A lone tyrosine is the only aromatic residue in a patch of isoleucines, charged side chains and a threonine on the target, a phosphoesterase from Natranaerovirga. The binder is a 64-residue miniprotein with two helices. Every structure and every effect on binding described here comes from computation, not from an experiment.

Target sequence: MSILVISDTHGKIDNVLQIIKNNKNIDLIIHLGDLVRDAETLEIIEEIKIEYIAGNCDFISKYPKEKIIEYKNKRIFLTHGHQYNVKWEYSTIKKTGKRQNADIVLFGHTHIPYLDEDEIILMNPGSISSPRGGNKLSYGIISIDNSNNIQAIIESFIK

Starting binder: PPSPEARELLAIFEAGQAMLRELREEEEEEEGDDGEERRRLREMIRELKRFLRRVWRLYKEYAQ

A model of the two together, with the target as the first chain:
Amino acid sequence: MSILVISDTHGKIDNVLQIIKNNKNIDLIIHLGDLVRDAETLEIIEEIKIEYIAGNCDFISKYPKEKIIEYKNKRIFLTHGHQYNVKWEYSTIKKTGKRQNADIVLFGHTHIPYLDEDEIILMNPGSISSPRGGNKLSYGIISIDNSNNIQAIIESFIK
Amino acid sequence: PPSPEARELLAIFEAGQAMLRELREEEEEEEGDDGEERRRLREMIRELKRFLRRVWRLYKEYAQ
């Protein structure tokens, strides 16, 4: 079973629905904001648990901008990332994740996929709707293997 | 551009989303997971989601 990690959908979920249709092993969806409304729609139409947080474009949202969840005894810190200057550097978000005792830090905002597995897993799934920096449409997949190791990958979505 | 039917279905879906938010707030305000009123709210939430899934499927058919 795996986590589907998505961010920055900006009003478009059709590609997410196709990813879910093509991946029978997803038991958790994480949506990292921009827009919470897209996550709410997914939660209605899919029978899969979804965790979500507000992004910088979720201006009038009562949902938290950050939170910690647990998945198979791993602590996952969710943030949109705009609070940590992620367009320029990752040291602040990494320090914050370590302070929270996170095994995994997930962020969005940049629309650019990023994966770093040094000390702590740090992932931006990119955008499945409007990628930037010449990148393809993308999303993240996270699973915990039988040896209790985190498997994290970023996939390109090809229509 | 979407058909009149698609626009109406999307409006119904969005109104249903607003209703779900309110039901979830009421459910979270109730004490205990096993309370009679909380159980009732959970059932209403499940039924509304089931209805909205059907609305979404119809919307997609008319929005093509």

Each design is made by editing the template, the best binder so far, and is compared with it. The starting binder is the first template, and its placement on the target is uncertain.

Q: What happens with F to M at position 13 and E to W at position 25 in the binder's first helix, plus W to V at position 56 in the second?

A: Predicted affinity falls, and the edits are dropped. Two aromatic side chains go and another appears, but neither binder is placed reliably, so contacts cannot say which edit matters.

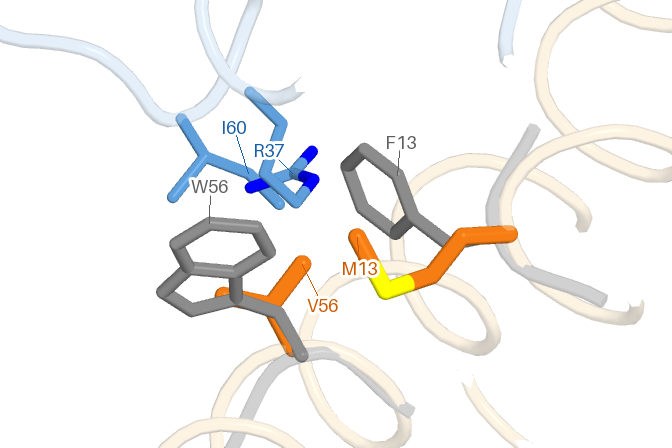
W to V at position 56 and F to M at position 13, with the old binder laid onto the new pose, old side chains gray, new ones orange, and target R37 and I60 blue. These views use one predicted model apiece and draw its polar contacts as dashes; only those that persist from model to model count as bonds in the text.

Q: What does F to Y at position 13 do alone?

A: It is predicted to weaken binding and is not kept. The placement stays uncertain, but tyrosine adds only a hydroxyl, which suggests that this position dislikes a polar tip or extra length.

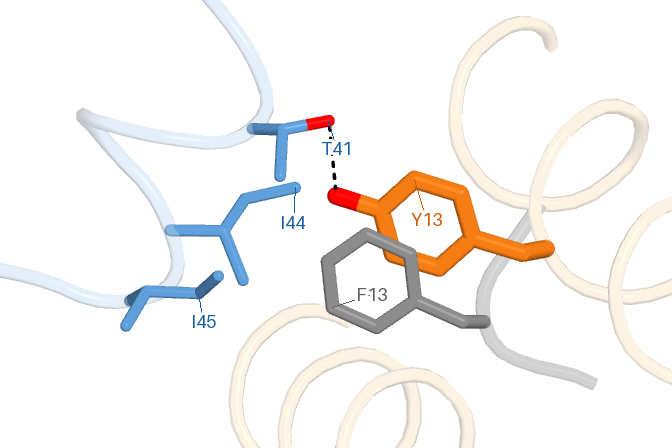
F to Y at position 13, beside target T41, I44 and I45.

Q: How about F to I at position 13, with K to N at position 60 in the second helix?

A: This design underperforms in silico, so the template stands. A flat ring becomes a branched side chain and a positive charge disappears, with no trustworthy contacts to interpret either change.

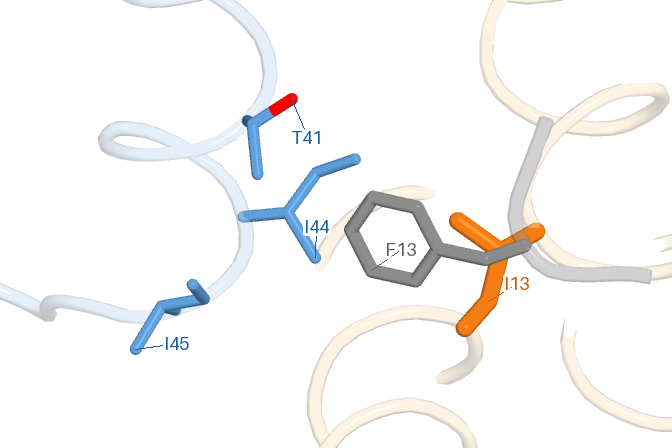
F to I at position 13, with target T41, I44 and I45.

Q: What if the first helix takes F to Y at position 13, R to L at position 21 and E to W at position 25?

A: Computed binding goes down, and all three are discarded. There is still no dependable pose. The tyrosine is unfavorable alone and may account for the loss.

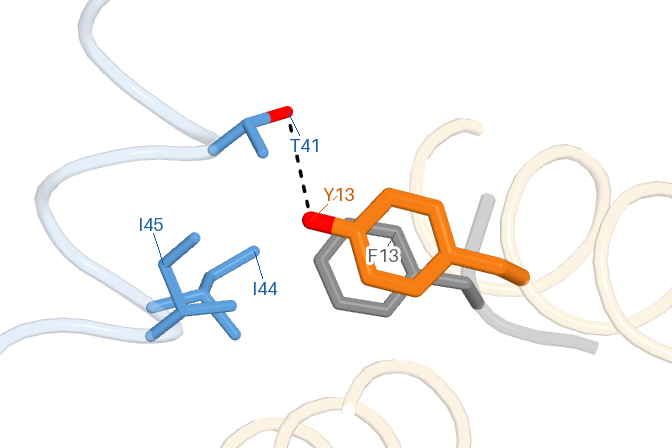
F to Y at position 13, near target T41, I44 and I45.

Q: What follows from R to W at position 24 in the first helix, with L to F at position 52 and K to D at position 60 in the second?

A: The design is predicted to bind more weakly and is set aside. It is more aromatic and more negative, but its unsettled placement leaves the cause open.

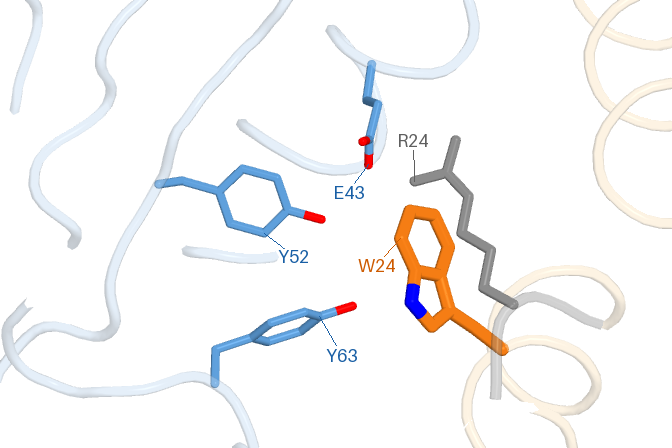
R to W at position 24, with target E43, Y52 and Y63.

Q: How does E to D at position 25 fare?

A: Predicted affinity is about the same, and the template stays. The edit shortens the side chain while preserving its negative charge, and the pose remains unresolved.

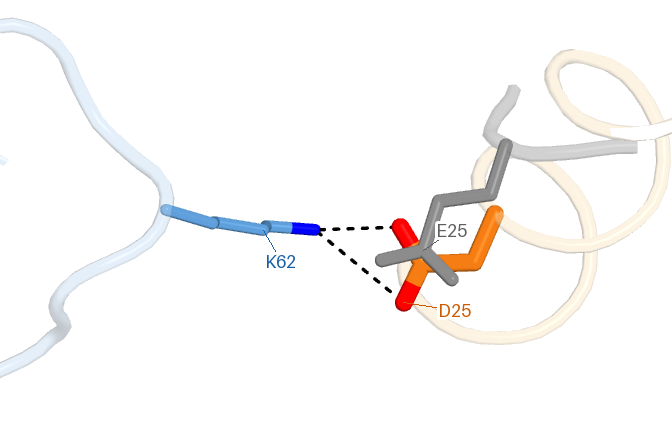
E to D at position 25, beside target K62.

Q: And Q to E at position 17, in the first helix?

A: Computed binding hardly moves, so the glutamine remains. An acid replaces an amide of similar size without settling where the binder sits.

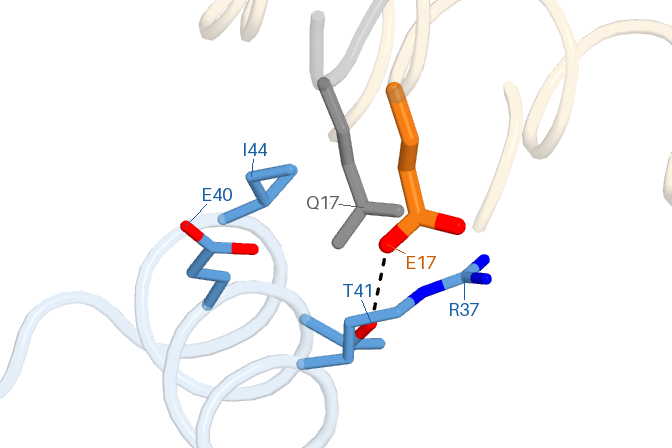
Q to E at position 17, with target R37, E40, T41 and I44.

Q: What comes of F to Q at position 13 together with W to E at position 56?

A: Predicted affinity falls, and neither is kept. Replacing two aromatic side chains with polar ones may remove surface that could be buried, though no reliable pose confirms this.

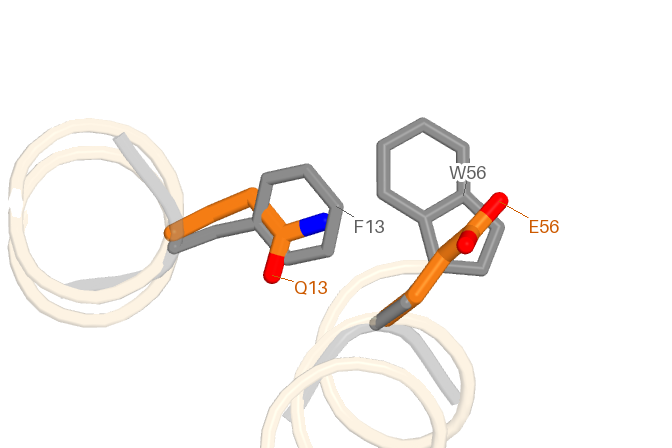
W to E at position 56 and F to Q at position 13, with the old binder laid onto the new pose and no target residue close enough to draw.

Q: What if F to Y at position 13 is paired with R to K at position 24?

A: The pair is predicted to weaken binding and is dropped. Contacts remain unclear, but the lysine preserves the charge, and the result agrees with that of the tyrosine alone.

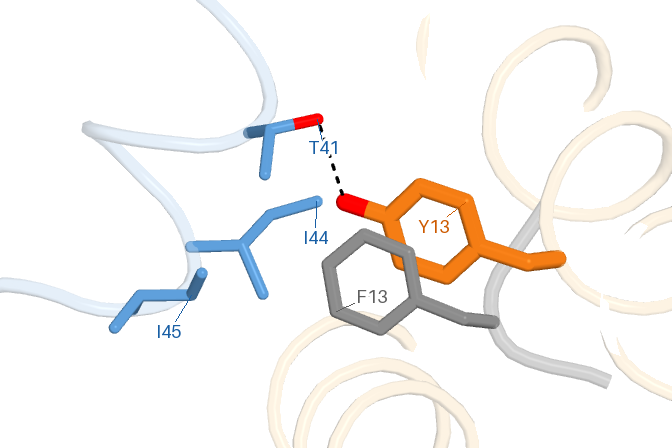
F to Y at position 13, shown against target T41, I44 and I45.

Q: What does R to L at position 53, in the second helix, do?

A: The design performs about like the template in silico and does not replace it. Trading this charge for a hydrophobic side chain leaves the placement in doubt.

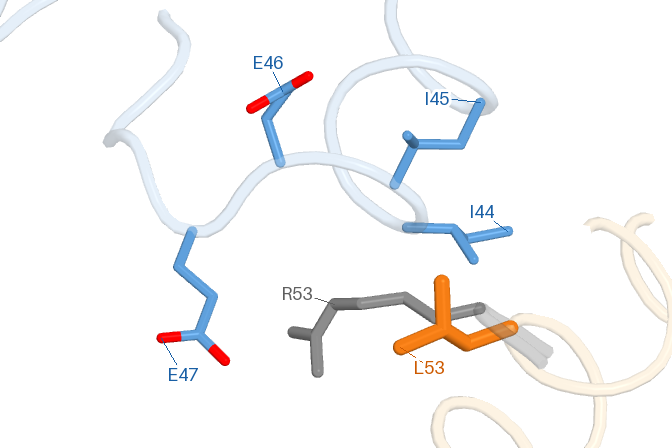
R to L at position 53, with target I44, I45, E46 and E47.

Q: In the same helix, what about K to E at position 49 with R to Q at position 53?

A: Computed binding goes down, leaving the template unchanged. Reversing one positive charge and removing another might suit an acidic patch poorly, but there are no firm contacts to support that inference.

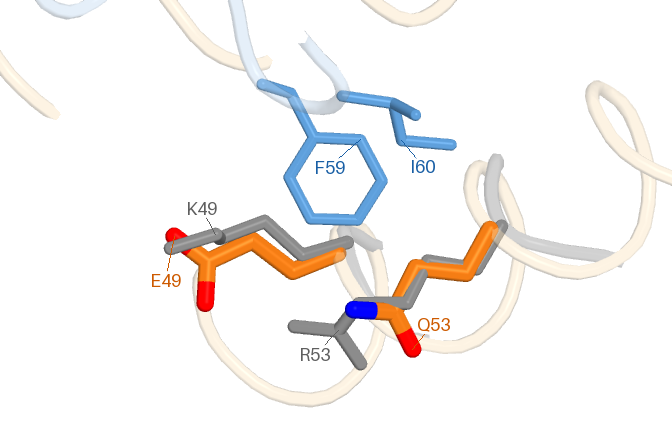
R to Q at position 53 and K to E at position 49, with the old binder laid onto the new pose near target F59 and I60.

Q: What happens with E to F at position 25 and, near the end of the second helix, A to R at position 63?

A: Predicted affinity rises, and this design becomes the template. The previously unplaced binder now has a credible pose, in which its F25 rests against target K62 and its R63 forms a salt bridge with target D14. A ring can lie along the hydrocarbon stem of a lysine, and arginine complements aspartate. Either edit or both may be responsible.

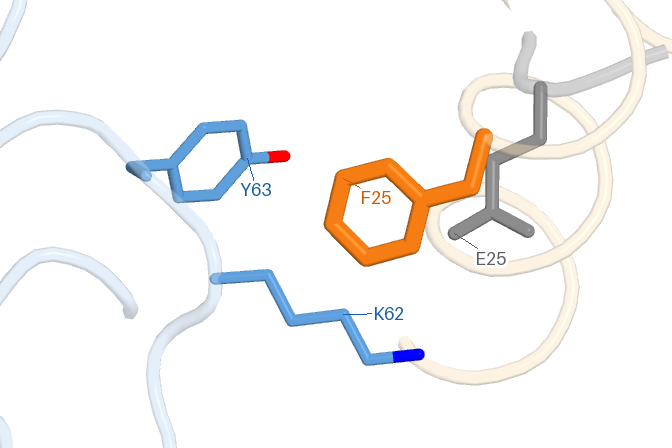
E to F at position 25, beside target K62 and Y63.

Q: How does this template respond to R to K at position 21, W to Y at position 56 and R to K at position 63?

A: The design is predicted to bind more weakly and is discarded. In the template, binder R21 and R63 form salt bridges with target E40 and D14 respectively, while binder W56 lies against target I13, T41 and I45. After the edits, the pose is uncertain again. Each replacement is chemically similar but smaller, so reach or surface area may matter at one or more of these positions.

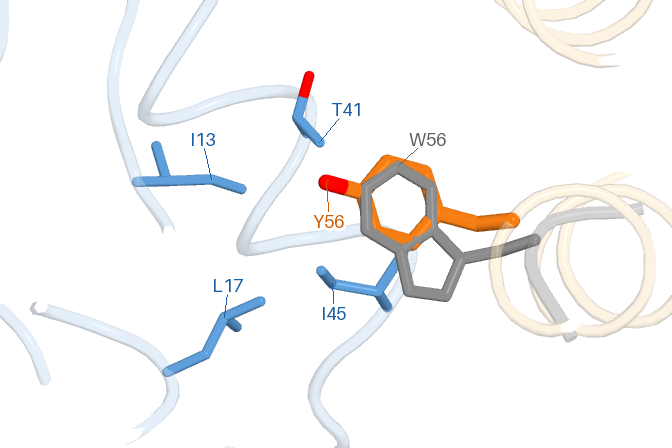
W to Y at position 56, with target I13, L17, T41 and I45.

Q: What does Q to R at position 17 do?

A: Predicted affinity rises sharply, giving a new template. The glutamine touches target E40 and hydrogen bonds to target T41 and the backbone of target R37. The arginine lies against all three, reaches target I44 and forms a salt bridge with target E40. Elsewhere, binder R21 gains packing against target E40 and a hydrogen bond to target Y63, and binder R53 gains packing against target E47. A long stem with a charged tip seems to offer enough to outweigh the nearby positive charge of target R37.

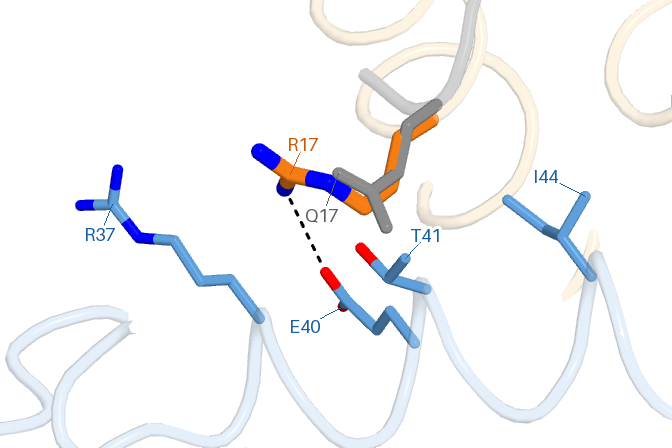
Q to R at position 17, among target R37, E40, T41 and I44.

Q: What about L to F at position 20 and E to R at position 29, both in the first helix?

A: Computed binding is roughly unchanged, and the edits are not adopted. The leucine contacts target I44, and the ring adds target E43. Binder E29 only grazes target K62, while the arginine puts a like charge near it. Binder F13 and K49 gain contact with target I45 and I44 respectively. However, binder R21 loses its packing against target I60 and its hydrogen bond to target Y63, and binder R53 loses its packing against target E47. The gains and losses may cancel.

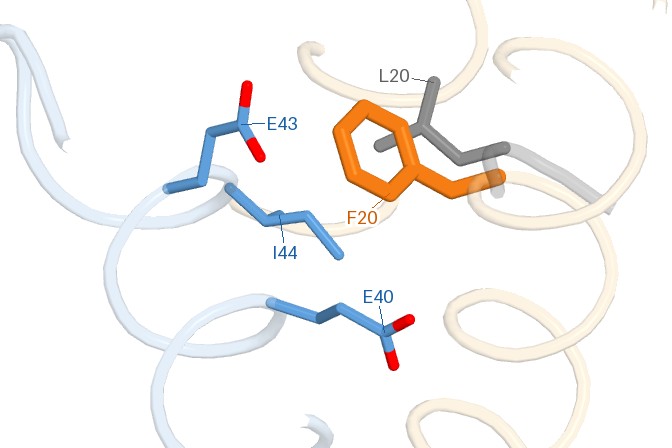
L to F at position 20, with target E40, E43 and I44.

Q: What follows from P to F at position 4, L to V at position 20 and R to K at position 24, all in the first helix?

A: This design outperforms the template in silico, and all three edits carry forward. Binder position 4 makes no lasting target contact with either side chain. The valine only brushes target I44, where the leucine sits against it, and the lysine keeps the arginine's salt bridge with target E43. Binder F13 gains contact with target I45, but binder R17 loses its salt bridge with target E40, and binder R53 loses its packing and salt bridge with target E47. These contacts do not readily explain the gain, and no single edit can be credited.

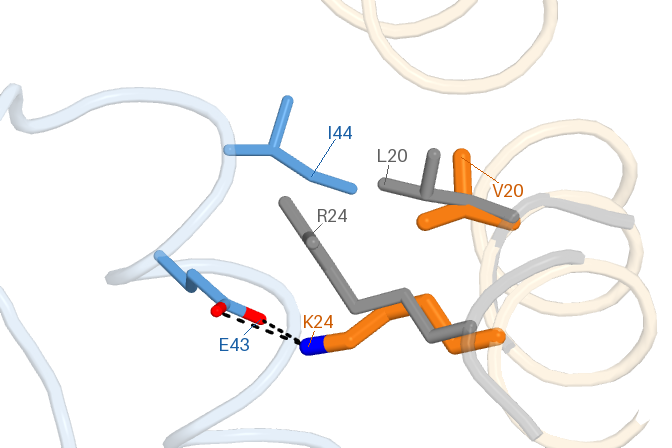
R to K at position 24 and L to V at position 20, beside target E43 and I44.

Q: How does R to F at position 17 fare?

A: It is predicted to weaken binding greatly, so the arginine stays. In this template, binder R17 lies against target R37, E40, T41 and I44 and hydrogen bonds to that threonine. The ring loses both interactions with target T41 while keeping the other packing. Binder R21 also loses its packing against target E40, I60 and Y63 and comes near the like charge of target R37. New contacts from binder V20 and K49 to target I44 evidently do not compensate. Position 17 appears to need a polar tip as well as bulk.

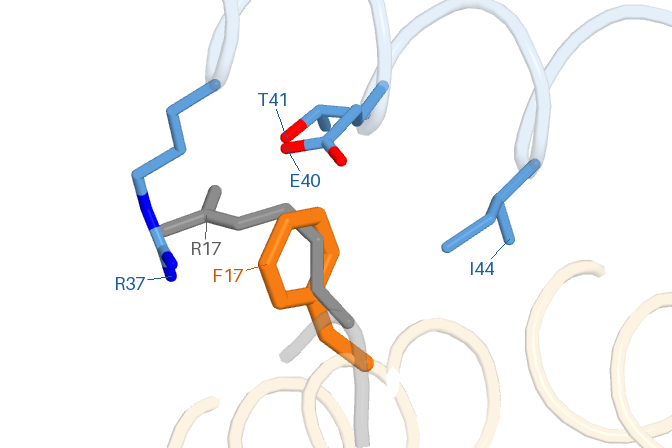
R to F at position 17, with target R37, E40, T41 and I44.

Q: What if R to Q at position 17 comes with W to M at position 56?

A: Computed binding goes down steeply, and the template stands. The glutamine keeps the hydrogen bond to target T41 and touches target E40 and I44, but lacks the arginine's packing against target R37 and T41. The methionine reaches only target I45, giving up the tryptophan's contacts with target I13 and T41. Binder F13 parts from target I45, binder F25 from target I60, and binder R63 from its salt bridge with target D14, although binder R53 again pairs with target E47. The earlier comparison of glutamine and arginine suggests that position 17 contributes, while the methionine's share is unknown.

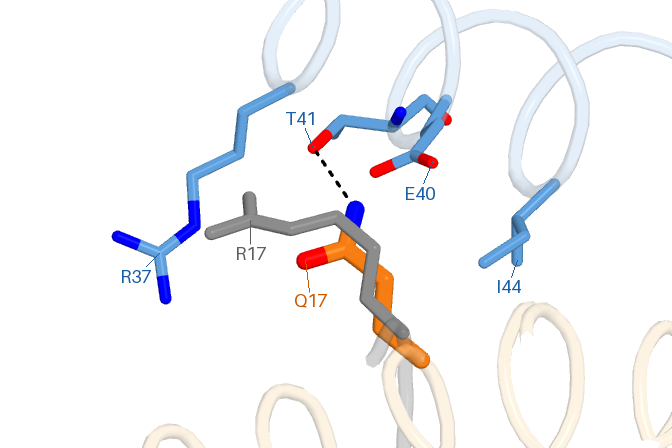
R to Q at position 17, near target R37, E40, T41 and I44.

Q: What comes of F to W at position 13, K to L at position 24 and K to E at position 60?

A: The design is predicted to bind far more weakly and is dropped. The tryptophan meets target T41, I44 and I45, as the phenylalanine does. The leucine scarcely reaches target E43, losing the lysine's salt bridge, and binder position 60 has no stable target contact either way. Binder R17 trades its hold on target T41 for a salt bridge with target E40, while binder R21 loses its own bridge to that glutamate. Binder V20 and K49 gain contact with target I44. The larger ring may displace its neighbors, and the loss of positive charge may also cost, but these effects cannot be separated.

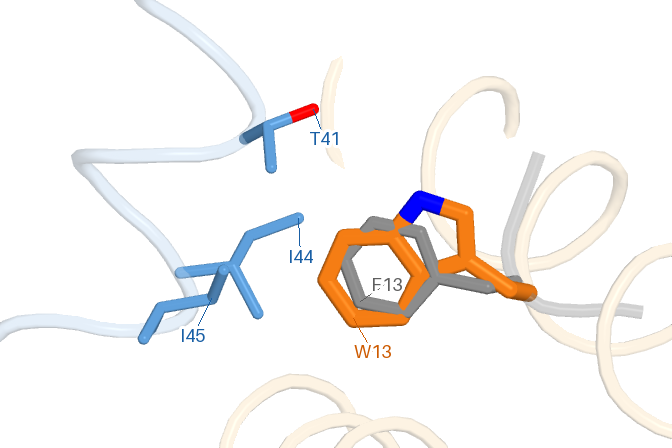
F to W at position 13, beside target T41, I44 and I45.

The best design overall carries P to F at position 4, Q to R at position 17, L to V at position 20, R to K at position 24, E to F at position 25 and A to R at position 63. It is predicted to bind far more tightly than the starting binder, and its interface is modelled with confidence.

Final binder: PPSFEARELLAIFEAGRAMVRELKFEEEEEEGDDGEERRRLREMIRELKRFLRRVWRLYKEYRQ

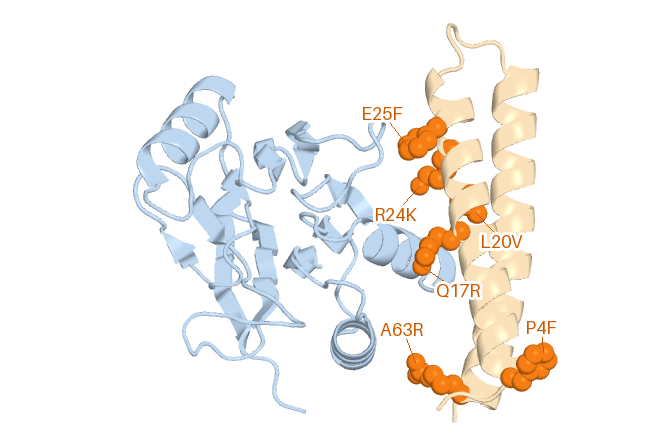
The whole final complex, with the target pale blue, the binder pale orange and the side chains that differ from the start as orange spheres.

The predictions favor a hydrophobic center, with binder F13 against target T41, I44 and I45, binder W56 against target I13, T41 and I45, and binder L52 against target I44. Binder R53 also lies against target I44 and I45 and hydrogen bonds to the backbone of the former. To one side, binder F25 covers the target loop residues I60, K62 and Y63.

Around that center, they favor long, positive side chains. The clearest case is arginine at binder position 17, spanning target R37, E40, T41 and I44. Binder R21 pairs with target E40 and hydrogen bonds to target Y63, binder K24 and K49 pair with target E43, and binder R63 pairs with target D14. An acid, binder E29, complements target K62. Most of these roles rest on modelled contacts rather than isolated edits.

The predictions argue most directly against tyrosine at binder position 13 and phenylalanine at position 17. Every design that replaces binder F13 or W56 also underperforms in silico, though usually with other edits present, so the favored binder keeps both rings, with arginine at position 17 and positive side chains facing the target's acids.